A nanobody against a Phenylobacterium RelE/ParE toxin

The surface this nanobody covers is a largely helical face, edged by a strand, on a type II toxin-antitoxin system RelE/ParE family toxin from Phenylobacterium sp. All structures and binding effects here are computed estimates that only experiments could confirm.

Target sequence, possibly one domain of the protein: MKVIWASSARDDVNSIVLHIAEDNVDAALRMGDRIESAVGRLDSISLRTRRGRVDGTRELVVTGTPYVVVLAITDDVVGVVRVLHGAQAWPPQGS

Starting nanobody: QVQLVETGGGLVQPGGSLRLSCTASGFTVSTSTMTWYRQAPGKQRELVAVIWKSRSFDNYTDSVRGRFTISRDNTKNMVYLQMNSLKPEDTAVYYCNVHGSNSWGQGTQVTVSS

Backbone model:
Amino acid sequence: MKVIWASSARDDVNSIVLHIAEDNVDAALRMGDRIESAVGRLDSISLRTRRGRVDGTRELVVTGTPYVVVLAITDDVVGVVRVLHGAQAWPPQGS
Amino acid sequence: QVQLVETGGGLVQPGGSLRLSCTASGFTVSTSTMTWYRQAPGKQRELVAVIWKSRSFDNYTDSVRGRFTISRDNTKNMVYLQMNSLKPEDTAVYYCNVHGSNSWGQGTQVTVSS
């Protein structure tokens, strides 16, 4: 199973890291490492995801962080669509 | 002990290109999150680019996205920053570093001026 990052998800991670880095670069790098590592483990068969707030998506909670990764999963591909703060409106009512 | 040596800086005209090199010792680049920072005179050091240890993709500050590319050579234990389409506002001393280290190199001066 291949993991593919959409440009929107890459932009989300970029925004998260840069925002944190304004005050604490070390914390920003730790956060980015956690997000990247959690998604990197999805190339194995894993059931750590849950049904997403949007039909047709799954969500991966990044353990120890407030972030959630929104996934679009097909037979062969895990598409990383967004990376959101769990308090963000996405969608405001996700199912 | 962690040591970092930056090279490859210089004077270049706007629109030009440079490739910075970071020679690392005391740790393994291939399993580390590596960073480039820059510091312009009178300004705070800012994060420019990150290459994550998980290797999924790279991150860049907005002002350099599409122009700069971070990479590494695991056989040489080196990190690079390819800088294209340089602008005067890119003028700074550039530093590489590894996440979790307080060791800094001397940096390498990049000056973009017509």

Numbering is sequential along each chain, with no antibody scheme. The binder's CDR2 lies across target Trp5, Arg10, Val13, Asn14, Val17 and the stretch from Leu29 to Glu36, while CDR1 and CDR3 meet target Leu29 and Asp33. All mutations are in the binder. Each variant is made from and compared with the running best, initially the starting nanobody.

1. What does p.Gly100Ala do? The modelled interface is essentially unchanged. Binder Gly100, in CDR3, only grazes target Asp26, and alanine makes no lasting contact. Binder Ser56 gains a hydrogen bond to target Trp5, without evident benefit, and the starting design stays.

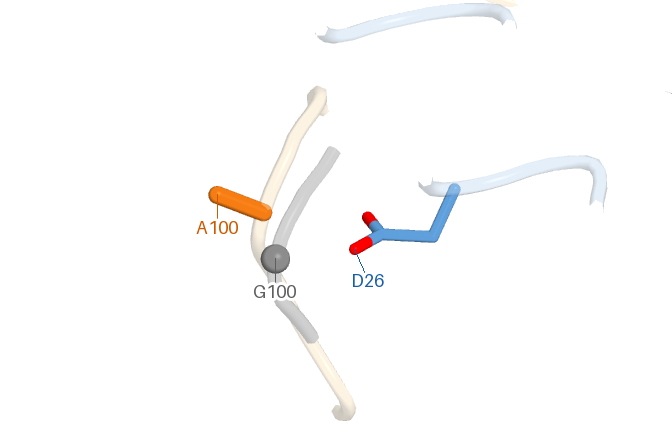
The p.Gly100Ala site near target Asp26, with the old side chain gray, the new one orange and target residues blue. Throughout, dashed lines are the polar contacts of just the one model drawn; the discussion ignores those that don't recur across predictions.

2. How does p.Arg55Ile/p.Phe57Tyr/p.Ser101Asp fare? The modelled interface deteriorates sharply, and the variant cannot be placed reliably. Of the replaced binder residues, only Phe57 in CDR2 has steady contacts, resting against target Trp5, Arg10, Val13 and Glu36. An added hydroxyl may fit poorly there, but the mutations cannot be separated.

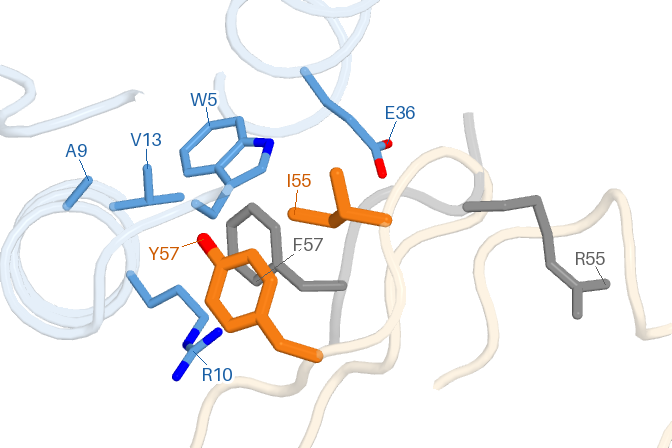
The p.Arg55Ile/p.Phe57Tyr sites with target Trp5, Arg10, Val13 and Glu36.

3. What follows from p.Ser54Asp/p.Phe57Leu/p.Gly100Phe? There is a large deterioration in the modelled interface, and no dependable binding geometry. Binder Ser54, in CDR2, hydrogen-bonds to target Glu36, so aspartate would put like charges together. Repulsion is plausible, although the smaller residue at 57 or the bulkier one at 100 could contribute.

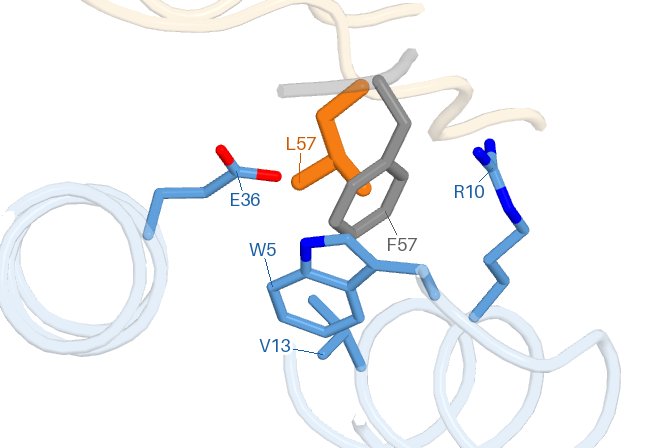
The p.Phe57Leu site, laid onto the earlier design's pose, with target Trp5, Arg10, Val13 and Glu36.

4. What is the effect of p.Val50Thr/p.Ser56Arg/p.His99Phe? The modelled interface deteriorates, leaving the new contacts uncertain. In the running best, binder Val50 touches target Leu29, binder Ser56 hydrogen-bonds to target Glu36, and binder His99 to target Asp26 and Asp33. Phenylalanine cannot make those bonds, and arginine at 56 might repel target Arg10.

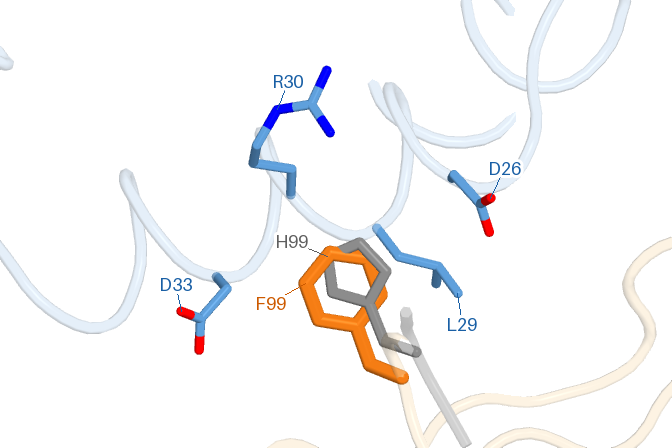
The p.His99Phe site with target Asp26, Leu29, Arg30 and Asp33.

5. Where does p.Thr35Val/p.Ser54Thr/p.Gly100Met lead? The modelled interface holds level. Binder Val35, in CDR1, still touches target Leu29, and binder Thr54 keeps a hydroxyl bonded to target Glu36. Binder Met100 reaches target Arg30, while framework Tyr37 loses target Val25. Gains and losses may cancel, and nothing is carried forward.

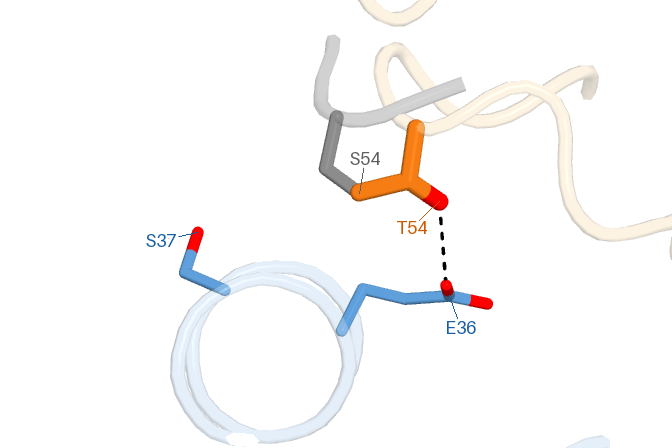
The p.Ser54Thr site with target Glu36 and Ser37.

6. What does p.Ser32Asn/p.Phe57Leu/p.His99Ala bring? Little changes overall in the modelled interface. Binder position 32 stays out of contact, and Leu57 meets the same target residues as phenylalanine, so a ring seems unnecessary there. Binder Ala99 retains only target Leu29, giving up histidine's hydrogen bonds. Target Glu36 loses its bond to binder Ser56 and gains one to the Ser54 backbone. The starting design remains the running best.

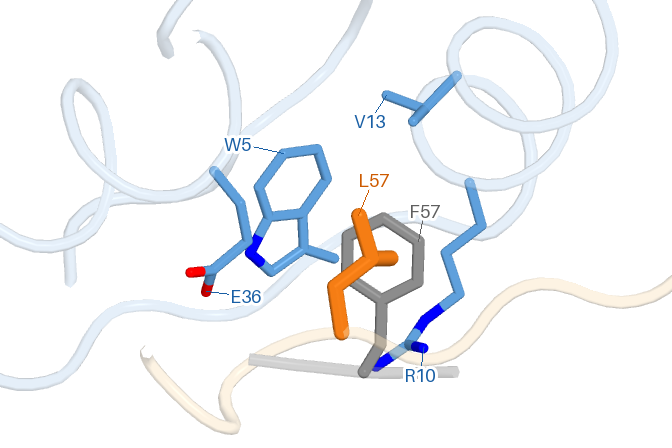
The p.Phe57Leu site with target Trp5, Arg10, Val13 and Glu36.

7. How does the complex respond to p.Ser54Asp/p.Phe57Lys/p.Asn59Thr? Its modelled interface deteriorates, with no trustworthy placement. Aspartate again replaces the binder serine facing target Glu36, and lysine brings charge to a largely hydrophobic site beside target Arg10. Shortening binder Asn59 could also break its hydrogen bond to target Asn14.

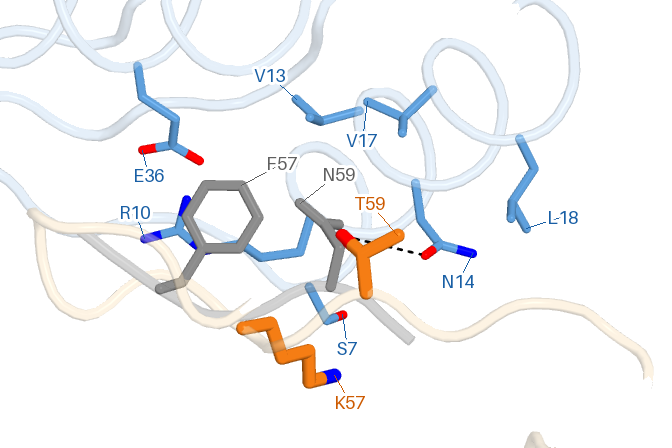
The p.Phe57Lys/p.Asn59Thr sites with target Arg10, Val13, Asn14 and Glu36.

8. What happens with p.Ser56Lys/p.Phe57Trp/p.Gly100Tyr? The modelled interface deteriorates, and its geometry is unresolved. Every replacement is larger than the original. Binder Ser56 and Phe57 already lie against target Trp5, so crowding is possible, as is repulsion between the lysine and target Arg10.

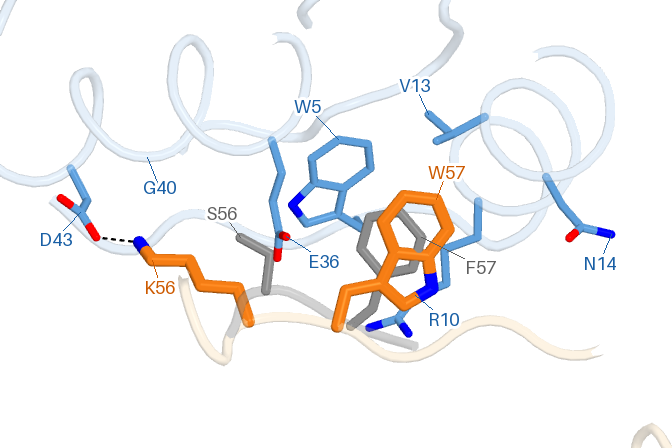
The p.Ser56Lys/p.Phe57Trp sites with target Trp5, Arg10, Val13 and Glu36.

9. What does p.Lys53Glu do? This single mutation makes the modelled interface deteriorate severely, leaving no reliable pose. Binder Lys53, in CDR2, only brushes target Asp33 and Ser37, so lost contacts explain little. More likely, reversing its charge is costly beside the acidic target residues Asp33 and Glu36.

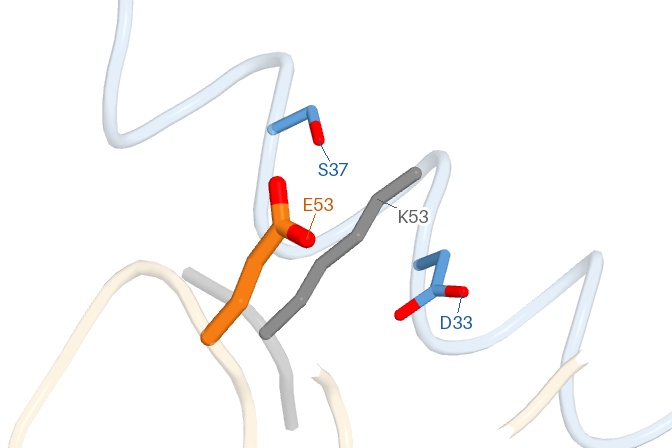
The p.Lys53Glu site with target Asp33 and Ser37.

10. How does p.Val50Thr fare alone? The modelled interface stays comparable, and the mutation is not kept. Threonine is valine's size but more polar, and it only skims target Leu29, which also loses binder Thr35. This tolerance suggests that variant 4 owes its result to the other mutations or their combination.

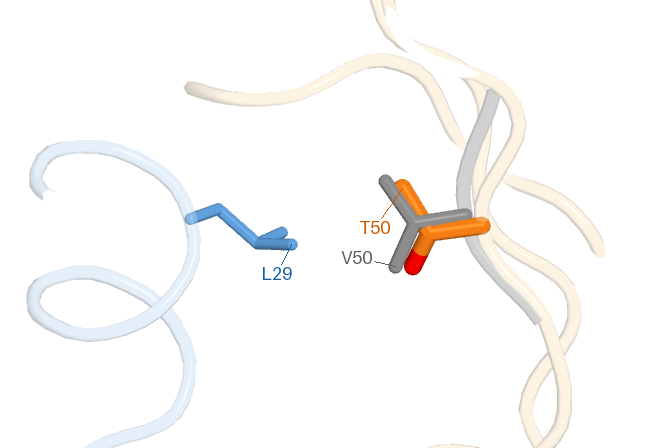
The p.Val50Thr site with target Leu29.

11. What comes of p.Thr35Ser/p.Ser54Tyr/p.Asn59Asp? The modelled interface deteriorates greatly, and the new contacts cannot be read. Serine removes a methyl beside target Leu29, and tyrosine puts a large ring where binder Ser54 bonds to target Glu36. Aspartate, unlike binder Asn59, cannot donate a side-chain hydrogen bond to target Asn14. Any of these may matter.

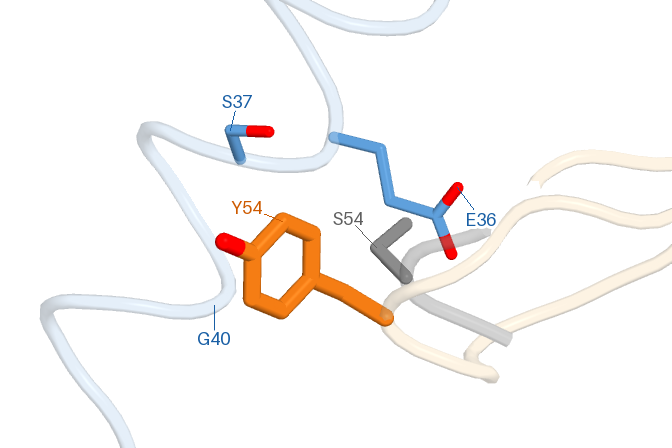
The p.Ser54Tyr site with target Glu36, Ser37 and Gly40.

12. What is the effect of p.Ser56Asp/p.Phe57Leu/p.His99Arg? The modelled interface improves greatly, and this variant becomes the running best. Binder Arg99 trades histidine's hydrogen bonds for a salt bridge to target Asp33 and still lies against Leu29 and Arg30. Binder Leu57 keeps target Trp5, Arg10 and Val13, while position 56 leaves Trp5 and Glu36 to bond to Arg10 through its own backbone. Binder Asp58 now forms a salt bridge with target Arg10, and binder Asn59 bonds to that arginine's backbone. Better charge pairing at both sites is a likely reason, though no mutation can be credited alone.

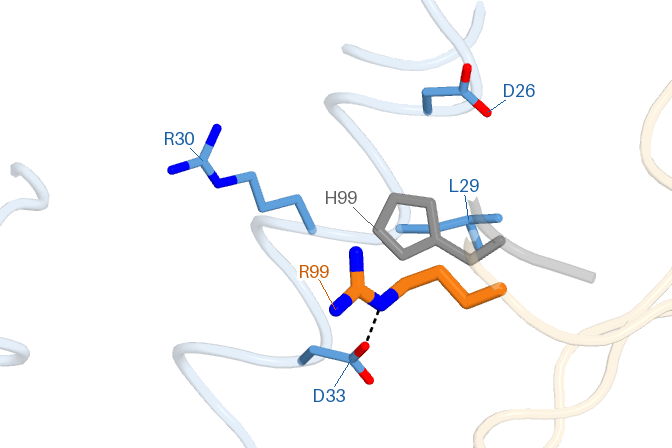
The p.His99Arg site with target Asp26, Leu29, Arg30 and Asp33.

13. Where does p.Ser54Ile/p.Asp56Ala/p.Leu57Tyr lead? The modelled interface deteriorates steeply, without a credible pose. Isoleucine puts hydrophobic bulk against target Glu36, and alanine removes a negative charge near target Arg10. Tyrosine may also crowd the spot where binder Leu57 meets target Trp5 and Val13.

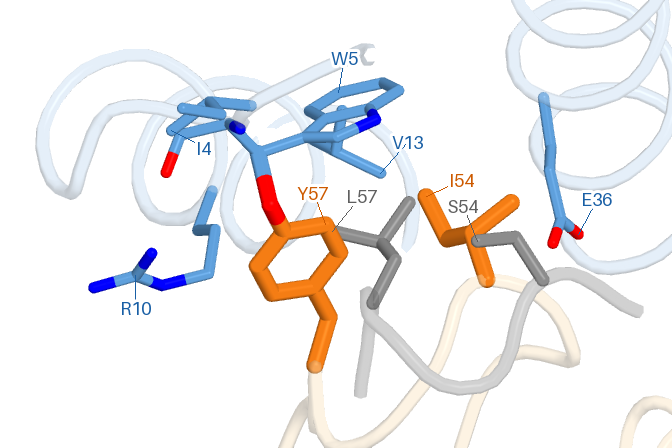
The p.Ser54Ile/p.Leu57Tyr sites with target Trp5, Arg10, Val13 and Glu36.

14. What does p.Trp52Tyr change? Overall, the modelled interface is much the same. The smaller CDR2 ring still covers target Gly32, Asp33 and Glu36 but no longer reaches Val17 or Leu29, and binder Asn59 loses its bond to the target Arg10 backbone. The contacts do not explain why this costs so little. Trp52 stays.

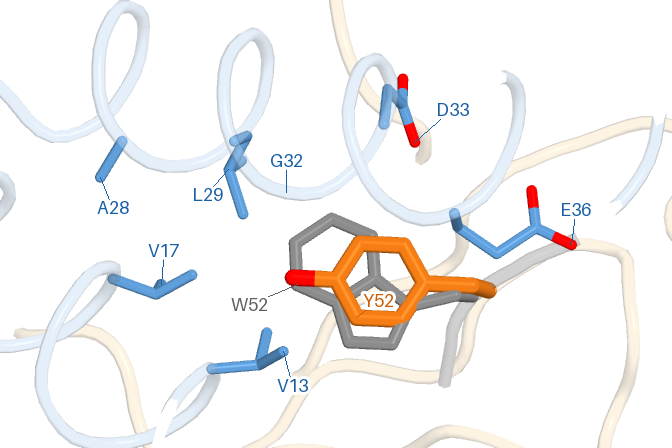
The p.Trp52Tyr site with target Val17, Leu29, Gly32, Asp33 and Glu36.

15. How does p.Thr33Gln fare? The modelled interface deteriorates. Binder Thr33, in CDR1, hydrogen-bonds to target Asp33, whereas the longer glutamine bonds to the target Leu29 backbone. Binder Lys53 gains a salt bridge to target Asp33 and a backbone bond to Glu36, but binder Asp58 loses its salt bridge to target Arg10. The extra length may shift the binder unfavorably.

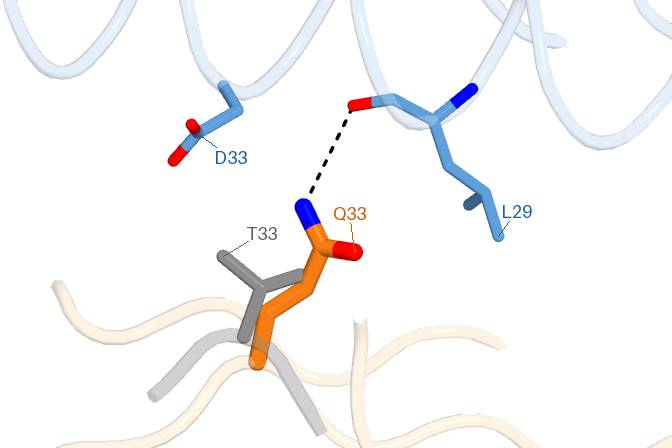
The p.Thr33Gln site with target Leu29 and Asp33.

16. What follows from p.Thr31Lys/p.Trp52Tyr/p.Arg99Phe? A major deterioration of the modelled interface results, and the binder's position is uncertain. Binder Thr31 has no steady contact, and Tyr52 is tolerated alone. Suspicion therefore falls on phenylalanine, which cannot replace binder Arg99's salt bridge to target Asp33, though that mutation is not isolated.

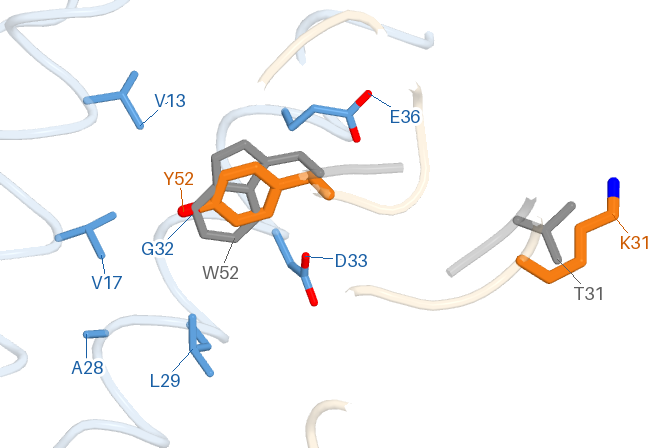
The p.Thr31Lys/p.Trp52Tyr sites with target Val17, Leu29, Gly32, Asp33 and Glu36.

17. What happens with p.Asp56Ser/p.Asp58Asn/p.Arg99Ser? The modelled interface deteriorates. Binder Ser56 returns to target Trp5, Asn58 makes no lasting contact, and Ser99 only grazes target Leu29 and Asp33. The salt bridges to target Arg10 and Asp33 vanish, along with the bonds from binder positions 56 and 59 to Arg10. This supports the value of charge pairing without showing which site matters more.

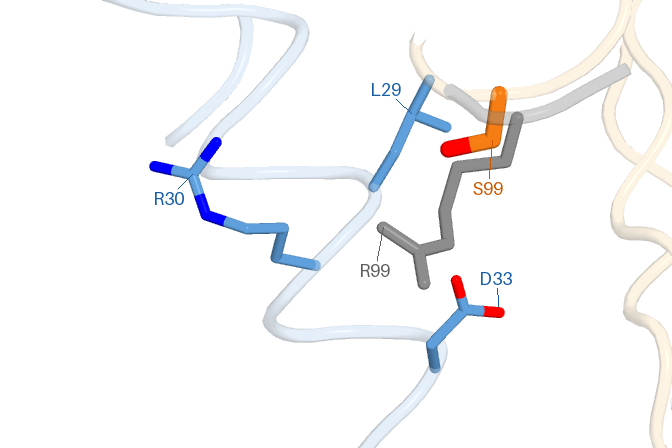
The p.Arg99Ser site with target Leu29, Arg30 and Asp33.

18. What does p.Val50Leu do? The modelled interface deteriorates drastically, and no dependable pose emerges. Binder Val50 sits against target Leu29, and leucine is also hydrophobic but longer and differently branched. Since valine-sized threonine is tolerated in variant 10, the constraint is probably space and shape.

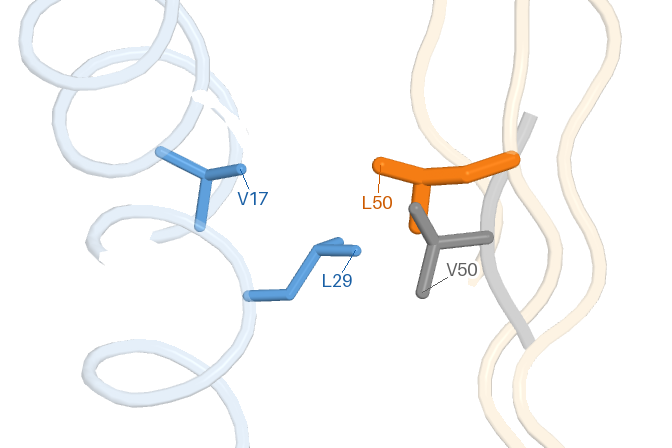
The p.Val50Leu site with target Val17 and Leu29.

19. What is the effect of p.Arg55Gly? The modelled interface improves, and the mutation joins the running best. Binder Arg55 has no steady contact and glycine merely brushes target Glu36, so direct contacts do not explain the gain. Glycine may let the CDR2 turn adopt a more favorable backbone shape.

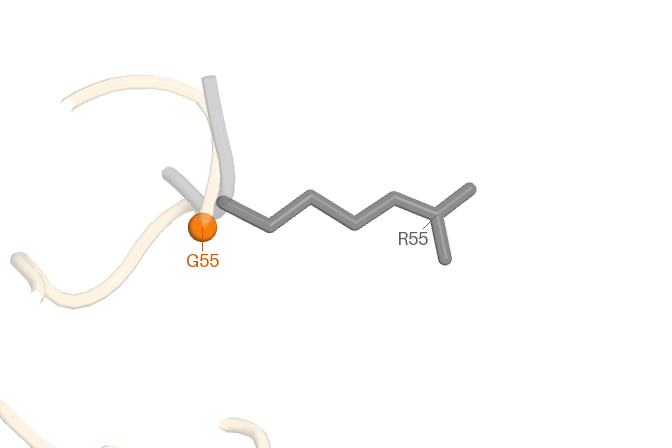
The p.Arg55Gly site, with no target residue close enough to be drawn.

The best design overall carries p.Arg55Gly/p.Ser56Asp/p.Phe57Leu/p.His99Arg. Its modelled interface is confidently predicted and greatly improved over the start.

Final nanobody: QVQLVETGGGLVQPGGSLRLSCTASGFTVSTSTMTWYRQAPGKQRELVAVIWKSGDLDNYTDSVRGRFTISRDNTKNMVYLQMNSLKPEDTAVYYCNVRGSNSWGQGTQVTVSS

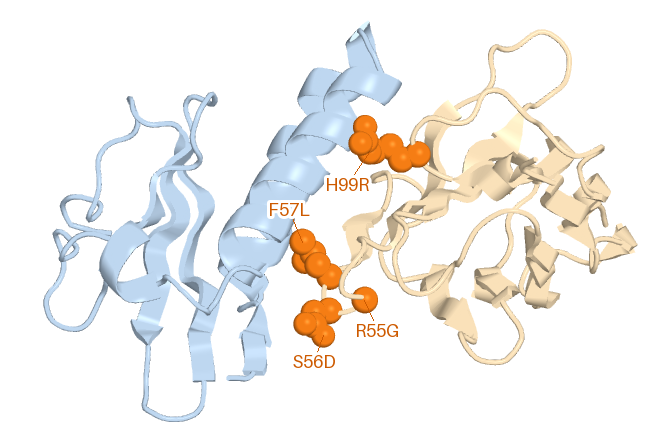
The final complex, with the target pale blue, the binder pale orange and side chains that differ from the start as orange spheres.

The predictions favor a binder that matches this target's charges. Target Arg10 suits an acidic stretch, with binder Asp58 forming the salt bridge and Asp56 and Asn59 adding hydrogen bonds. Target Asp33 suits arginine at binder position 99 and a short threonine at 33, while target Glu36 suits serine or threonine at 54. Binder Lys53 bonds to target Ser37, binder Asn59 and the Tyr60 backbone to target Asn14, and binder Arg65 pairs with target Asp11.

For hydrophobic contact, the models favor leucine or phenylalanine at binder position 57 against target Trp5 and Val13, an aromatic ring at 52 over target Gly32, and compact residues at 35 and 50 against target Leu29. Framework Tyr37 and Leu47 cover target Val25, and glycine is preferred at binder position 55.

The clearest predicted changes to avoid in the binder are glutamate at 53, leucine at 50 and glutamine at 33. Acidic or bulky residues at 54, basic ones at 56, tyrosine, tryptophan or lysine at 57, and phenylalanine at 99 also look unfavorable, though each appears only alongside other mutations.